The target was a DNA-binding protein, or possibly one domain of it. Its site was a largely helical surface with exposed aromatic side chains, bordered by loops and charged residues.

Target sequence: MERSRDWFDQAQGDLDHAKSDAERGFHEWSCFSSQQAAEKAVKAVFQRMGGEAWGHSVADLLAELSRHRPVPKDLHDAALELDKAYIPTRNPNAHPSGSPRTRYTQEEASRLINHADKTVRFCADLLA

Starting 88-residue minibinder: SSSSSSSSEDESPAARALRESILRQLRAPGPTEEAYADMLRGLIELRELRHRERRAAGLEDDDSLDQELTRQIKRSYAEAKERKRREQ

Co-folded model of the target and the binder:
Amino acid sequence: MERSRDWFDQAQGDLDHAKSDAERGFHEWSCFSSQQAAEKAVKAVFQRMGGEAWGHSVADLLAELSRHRPVPKDLHDAALELDKAYIPTRNPNAHPSGSPRTRYTQEEASRLINHADKTVRFCADLLA
Amino acid sequence: SSSSSSSSEDESPAARALRESILRQLRAPGPTEEAYADMLRGLIELRELRHRERRAAGLEDDDSLDQELTRQIKRSYAEAKERKRREQ
Repeated sequence: MERSRDWFDQAQGDLDHAKSDAERGFHEWSCFSSQQAAEKAVKAVFQRMGGEAWGHSVADLLAELSRHRPVPKDLHDAALELDKAYIPTRNPNAHPSGSPRTRYTQEEASRLINHADKTVRFCADLLA
Repeated sequence: SSSSSSSSEDESPAARALRESILRQLRAPGPTEEAYADMLRGLIELRELRHRERRAAGLEDDDSLDQELTRQIKRSYAEAKERKRREQ
């Protein structure tokens, strides 16, 4: 019980950070915080249920959760988007200097905040 | 030797190297935007590495150290952006 609340409080904090980071132009960090918020919210539900939740893939966590509770398809789809932003391919020779990354990252940050918000609200309803 | 309760939770050499690299960049004077992006990529790699190592060791998932490092980097980046805004 105590650990479940701790996970969820951290999820709320990460969602707040994602919004603040996006407002400040820290789009890559906003995407990271969005994924963390969703990850921790689902882990809070698992802690409440007395189950185990491993890893950082929101899609994997929601797939496991769906074995116990109905999970809407749009949350599964949102989780795939969140995971793509979280686990970037570390390319040792890739260096997008001069790329228009800030514009694409801004649109990505806004979309992922919405995905994270929906996931956190879903988990809050399950924890209520 | 003197006993330490933290020695059983020591990081692997790979994880320590990543964390120290991030901290080195964070402590440098005036980190660039590229440095902050590199710190984030390193942080993600560190979290993935620690997750794999902890799972292999049968330990609970724990990201408290990663969260503190994340908080430090975010604070530094926010201060840098605020300083740049004030100079306009």

The binder's second helix lay across target Trp29, Phe32 and Tyr86 and reached the loop from Trp54 to His56. Its third helix ran past target Phe26, Trp29 and Asp21. All structures and binding outcomes here were computed, and none was tested by experiment. Each step mutated the best design so far and was judged against it.

## Step 1: Asp61Ala, Ile73Tyr, Lys81Arg

With Asp61Ala, Ile73Tyr and Lys81Arg, predicted binding was greatly reduced, and the starting design was retained. Binder loop residue Asp61 had formed a salt bridge with target Lys43 and leaned on Trp54, while Ile73 and Lys81 had covered target Trp29 and Phe26, respectively. The variant could not be placed reliably, so the lost charge and the added bulk remained only suspects.

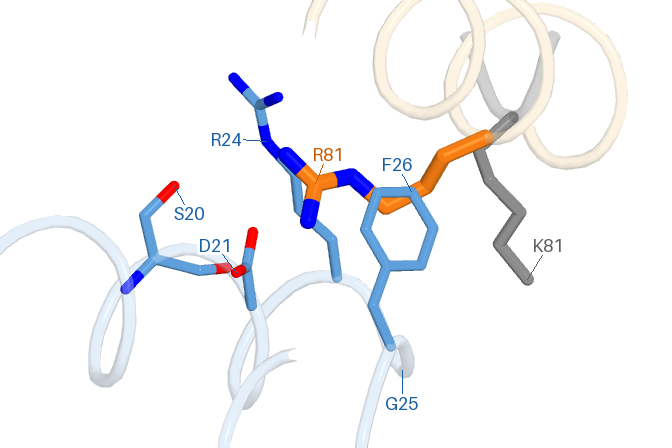
Lys81Arg, overlaid on the earlier pose near target Arg24 and Phe26, with the old side chain gray, the new one orange and target residues blue. Only one of the repeated predictions is pictured each time, with dashes for its possible hydrogen bonds; the text counts only contacts that most of the models share.

## Step 2: Lys74Arg, Lys81Val

Lys74Arg and Lys81Val, both in the third helix, strengthened the modelled interaction and were carried forward. Arg74 kept the lysine's salt bridge to target Asp21 and hydrogen bond to Ser33, but lay against His17 instead of Trp29. Val81 gave up the contact with target Phe26. Arginine's flat, hydrogen-bonding tip may have suited this polar patch, though neither mutation was tried alone.

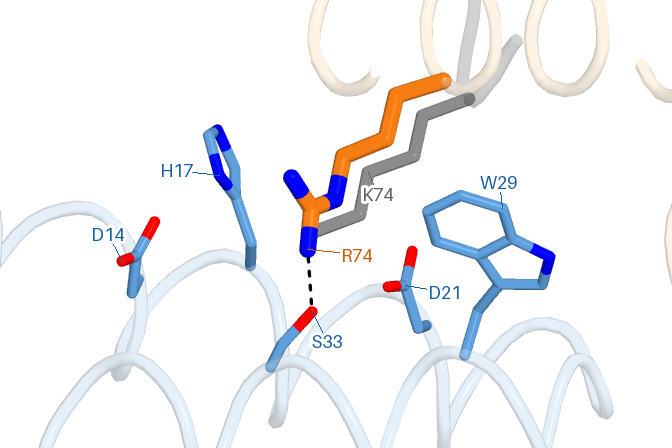
Lys74Arg among target His17, Asp21, Trp29 and Ser33.

## Step 3: Arg47Lys

Arg47Lys, in the second helix, was predicted to bind more tightly and was kept. The arginine had rested on target Phe32 and His56, with a salt bridge to Glu39 and hydrogen bonds to Gln36, His56 and Tyr86. Lysine lay against Phe32 and Tyr86, with a backbone hydrogen bond involving His56. Since it gave up polar contacts, its advantage may have been a slimmer chain that fitted better between the rings.

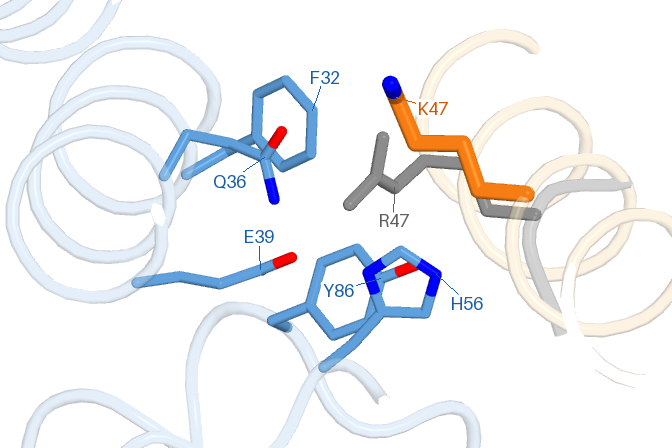
Arg47Lys with target Phe32, Glu39, His56 and Tyr86.

## Step 4: Glu60Asp, Asp63Leu

The loop mutations Glu60Asp and Asp63Leu were predicted to destabilize the complex severely and were dropped. Glu60 had only grazed the target. Asp63 sat near the like charge of target Glu39, but also touched Trp7 and paired with Lys40. Leucine would remove the attraction along with the repulsion, but no trustworthy model emerged to show what had happened.

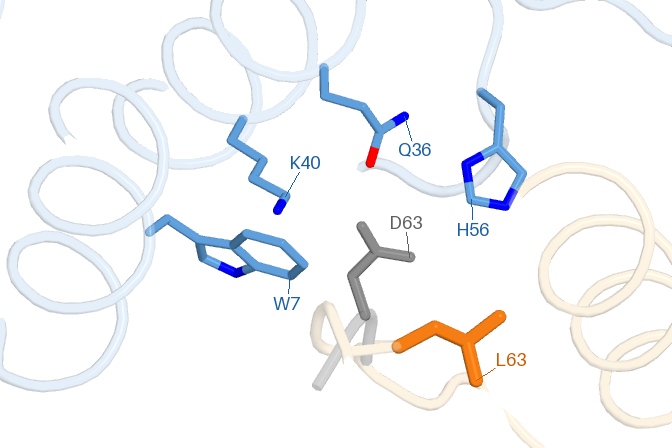
Asp63Leu, overlaid on the earlier pose near target Trp7 and Lys40.

## Step 5: Glu34Asp, Glu45Leu, Lys47Arg

A variant with Glu34Asp, Glu45Leu and Lys47Arg underperformed by a wide margin in silico and was discarded. Asp34 gained a salt bridge to target Arg103, whereas Leu45 lost the one to Arg90 and merely brushed Pro88. Arg47 recovered target Glu39 but no longer lay against Phe32 and Tyr86. That agreed with the earlier preference for lysine, although the other mutations may have contributed.

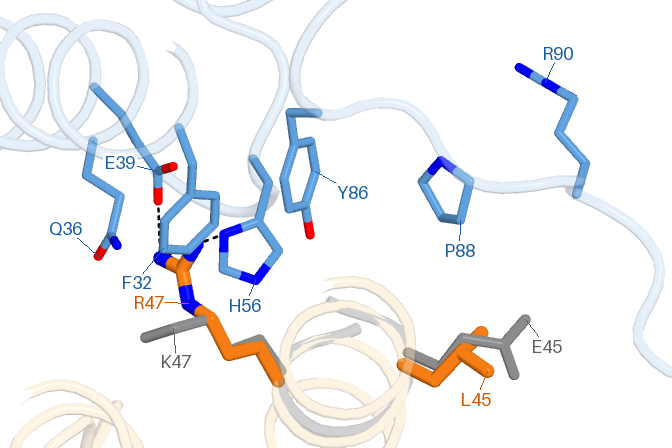
Lys47Arg and Glu45Leu with target Phe32, Glu39, Tyr86, Pro88 and Arg90.

## Step 6: Glu48Tyr, Glu60Tyr

Glu48Tyr with Glu60Tyr weakened the modelled interaction, and neither was kept. Glu48 had sat against target Pro88, but the binder now adopted a different pose, with Tyr48 against His17 and Asp21 and hydrogen-bonded to Asp21 and Ser33. Tyr60 found no lasting partner. Tyrosine's new contacts thus belonged to another arrangement and added nothing to the existing one.

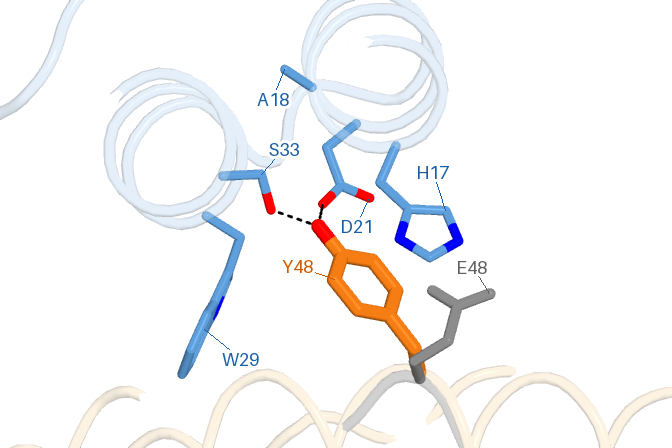
Glu48Tyr near target His17, Asp21 and Ser33, with the old binder overlaid on the new pose.

## Step 7: Glu33Lys, His51Leu

Glu33Lys and His51Leu improved predicted binding, giving a new best design so far. Glu33 had made no lasting contact, whereas lysine reached target Phe26 and the backbone of Arg24. Leu51 stayed against target Gly55 and His56, without histidine's hydrogen bond to the Gly55 backbone or its Trp54 contact. Elsewhere, binder Thr70 and Arg74 met target Trp29, and Arg74 switched its salt bridge from Asp21 to Asp14. The added nonpolar contact may have helped, but neither mutation could be credited separately.

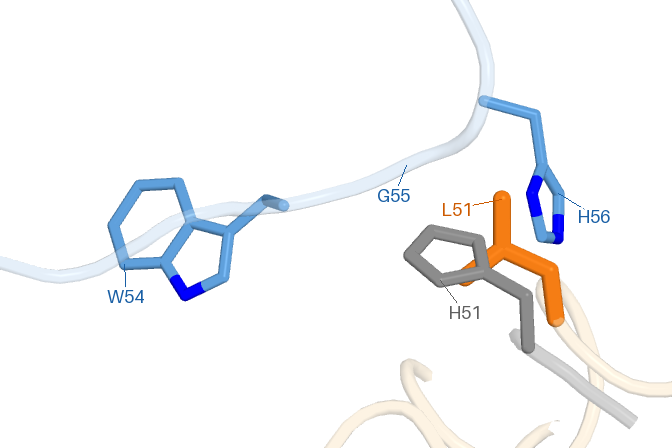
His51Leu beside target Trp54, Gly55 and His56.

## Step 8: Tyr36Phe, Asp61Gln, Tyr77Met

Together, Tyr36Phe, Asp61Gln and Tyr77Met were predicted to stabilize the complex, and all were adopted. Phe36 preserved the contacts with target Phe26 and Trp29, suggesting the hydroxyl was dispensable. Gln61 exchanged the salt bridge to target Lys43 for a hydrogen bond to the Ala53 backbone and contact with Trp54. Flexible Met77 still covered target Phe26 and Trp29 but released Asp21, to which binder Arg74 returned. Freeing that carboxylate for arginine was one plausible benefit.

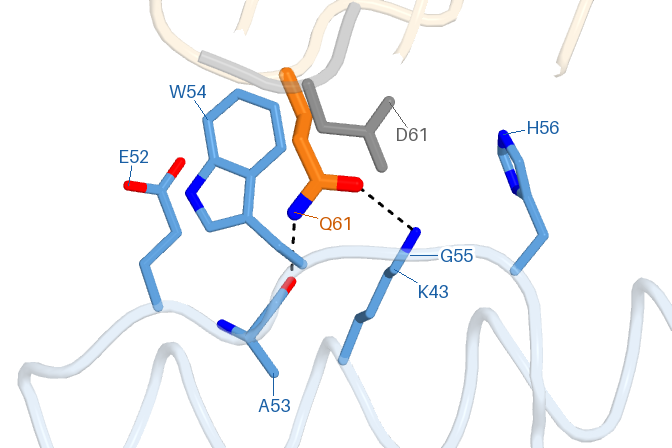
Asp61Gln with target Lys43, Ala53 and Trp54.

## Step 9: Leu40Tyr, Gln61Trp

The variant carrying Leu40Tyr and Gln61Trp was predicted to bind more weakly and was set aside. Tyr40 kept leucine's contacts with target Glu28, Trp29 and Phe32 and added a hydrogen bond to the Ala85 backbone. Trp61 lay against target Trp54 and His56 but lost the bond to Ala53. That loss, or crowding by either ring, could have outweighed the gains.

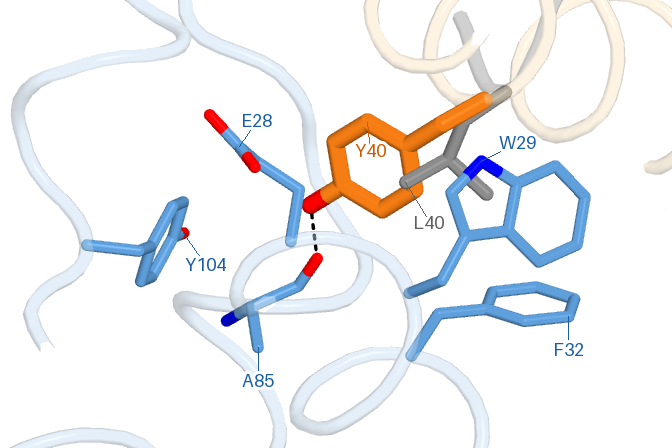
Leu40Tyr among target Glu28, Trp29, Phe32 and Ala85.

## Step 10: Gln67Glu

Gln67Glu left predicted binding essentially unchanged, so glutamine stayed. This third-helix residue had hydrogen-bonded to target Gln10. Glutamate instead formed a salt bridge with target Lys40 but also approached the negative Asp14, and the attraction may simply have offset the costs.

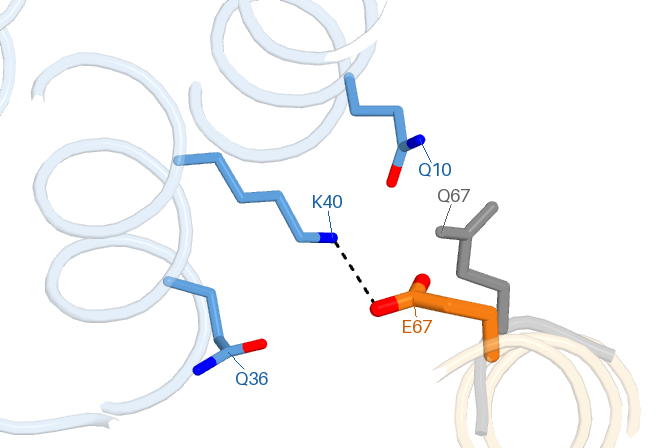
Gln67Glu near target Gln10, Gln36 and Lys40.

## Step 11: Ser6Glu

Ser6Glu made no appreciable difference in silico and was not retained. The position lay in the binder's N-terminal tail, where neither side chain engaged the target, so the new charge had no evident partner.

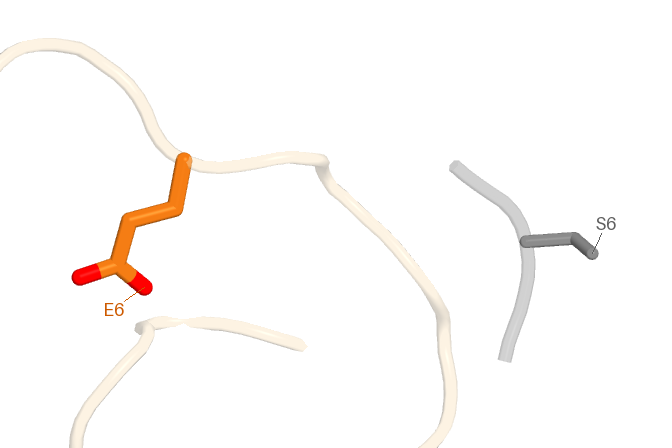
Ser6Glu, with the old binder overlaid on the new pose and no target residue close enough to draw.

## Step 12: Gly30Asn, Asp38Glu, Glu60Ala

After Gly30Asn, Asp38Glu and Glu60Ala, the modelled interaction was about as strong as before, and none was carried forward. Positions 30 and 38 stayed clear of the target, and alanine at 60 skimmed target Trp54 as glutamate had. Binder Arg41 picked up target Thr89 without evident benefit. The charge at 60 appeared unnecessary.

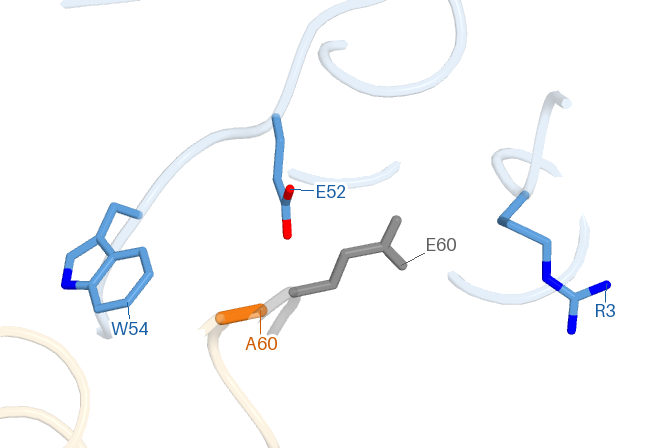
Glu60Ala near target Arg3, Glu52 and Trp54.

## Step 13: Phe36Leu, Arg41Tyr, Glu48Trp

Phe36Leu, Arg41Tyr and Glu48Trp reduced predicted binding and were rejected. Leu36 kept phenylalanine's partners. Tyr41 reached target Arg101 and Thr102, where arginine had only grazed Pro100. Trp48 spread over target His56, Tyr86 and Pro88, replacing glutamate's hydrogen bond to Tyr86 with one to its backbone. Meanwhile, binder Leu43 lost target Trp29, hinting that the larger rings had disturbed the helix's central fit.

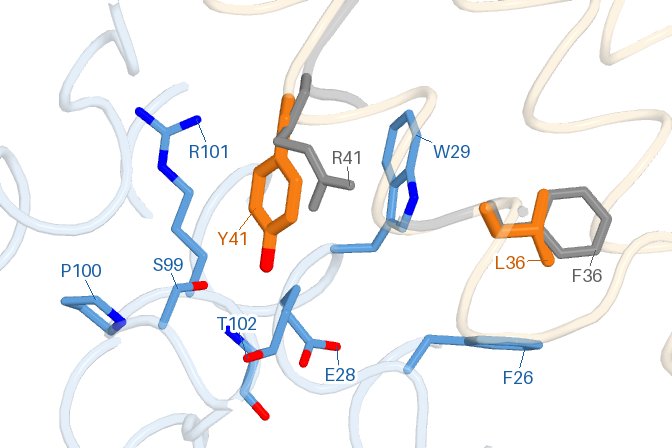
Arg41Tyr and Phe36Leu with target Phe26, Trp29, Arg101 and Thr102.

## Step 14: Gly30Asn, Ala37Ser

With Gly30Asn and Ala37Ser, predicted binding held roughly level, and the best design so far remained in place. Asn30 again found no partner. Ser37 hydrogen-bonded to target Glu28, which alanine had scarcely reached, and binder Lys33, Gln61 and Gln67 gained contacts too. Such polar bonds may do little more than replace those made with water.

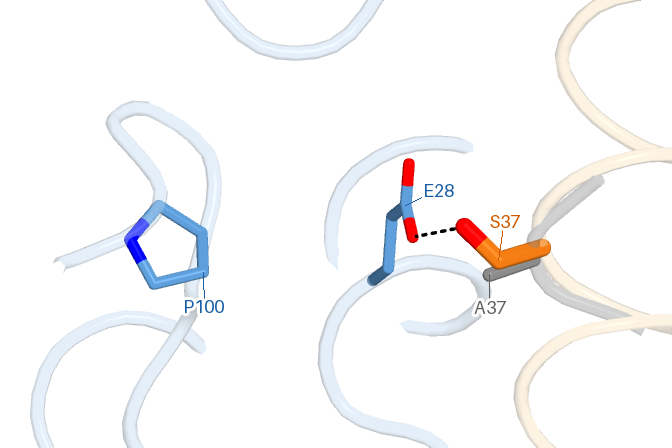
Ala37Ser beside target Glu28 and Pro100.

## Step 15: Arg74His, Met77Tyr

The modelled interaction became much weaker with Arg74His and Met77Tyr, which were both dropped. Shorter and mostly neutral, His74 touched target His17 and Trp29 but made only a hydrogen bond to Asp21, losing arginine's salt bridge and its bond to Ser33. Tyr77 kept target Phe26 but lost Trp29, and binder Lys47 came near the like charge of target Lys40. Earlier designs had accommodated Tyr77, making histidine the likelier, though unproven, cause.

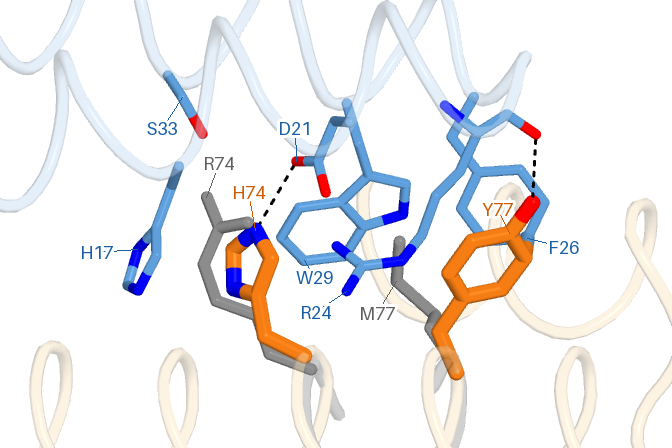
Arg74His and Met77Tyr with target His17, Asp21, Phe26, Trp29 and Ser33.

## Step 16: Leu51Val, Glu60Asp

Leu51Val and Glu60Asp sharply reduced predicted binding and were not kept. Leu51 had covered target Trp54, Gly55 and His56, while Glu60 was marginal, and the variant had no dependable placement. Valine is shorter than leucine and less suited to a helix, which could have mattered. However, Glu60Asp had also accompanied the loss of a reliable pose in step 4, so it too was suspect.

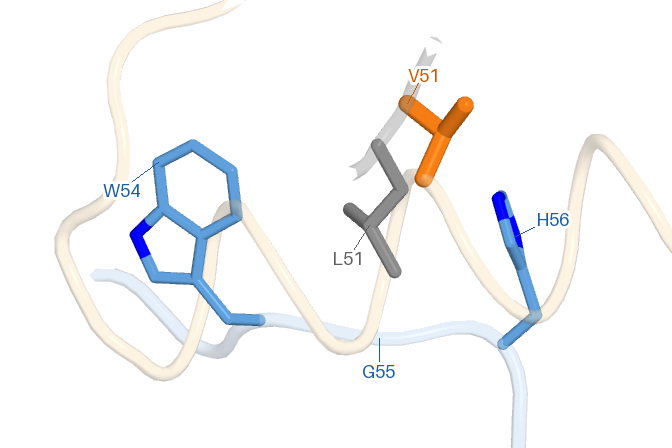
Leu51Val, overlaid on the earlier pose beside target Trp54, Gly55 and His56.

## Step 17: Asp10Gly, Ala28Glu

Asp10Gly and Ala28Glu had little effect on predicted binding and were left out. Both lay in binder loops that made no sustained contact with the target before or after.

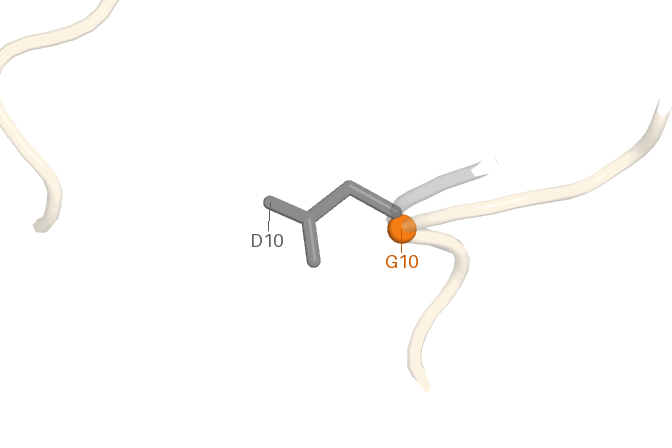
Asp10Gly, with no target residue near enough to be drawn.

## What the predictions favored

The best design overall came from step 8 and carried Glu33Lys, Tyr36Phe, Arg47Lys, His51Leu, Asp61Gln, Lys74Arg, Tyr77Met and Lys81Val. It far outperformed the start in silico, and its interface was predicted with confidence.

Final sequence: SSSSSSSSEDESPAARALRESILRQLRAPGPTKEAFADMLRGLIELKELRLRERRAAGLEQDDSLDQELTRQIRRSMAEAVERKRREQ

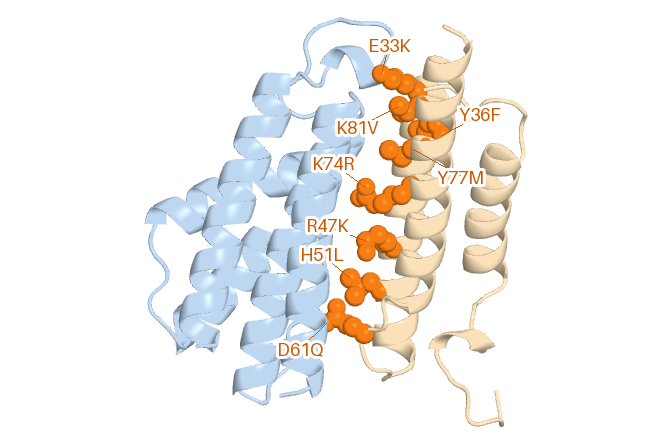
The final complex, with the target pale blue, the binder pale orange and side chains differing from the start as orange spheres.

The predictions favored a nonpolar face of moderately sized side chains against the target's aromatics. Binder Leu40, Leu43, Ile44 and Ile73 covered the patch formed by target Trp29, Phe32 and Tyr86. Binder Lys33, Phe36, Met77 and Val81 surrounded target Phe26, while Leu51 and Arg55 met the Trp54 loop.

Among polar positions, the clearest preference was lysine over arginine at binder position 47, the only gain traced to a single mutation. The favored design also had arginine at 74 for target His17, Asp21 and Ser33, glutamate at 48 for Tyr86, and glutamine at 61 for the Ala53 backbone.

The predictions argued against combinations that put large aromatics at binder positions 40, 41, 48, 61 or 73, shortened 51 or 74, replaced the acids at 45 or 63 with leucine, or introduced aspartate at 60, although none of these was tested alone. Extra polar contacts at 37 and 67, and mutations away from the interface, brought no predicted gain.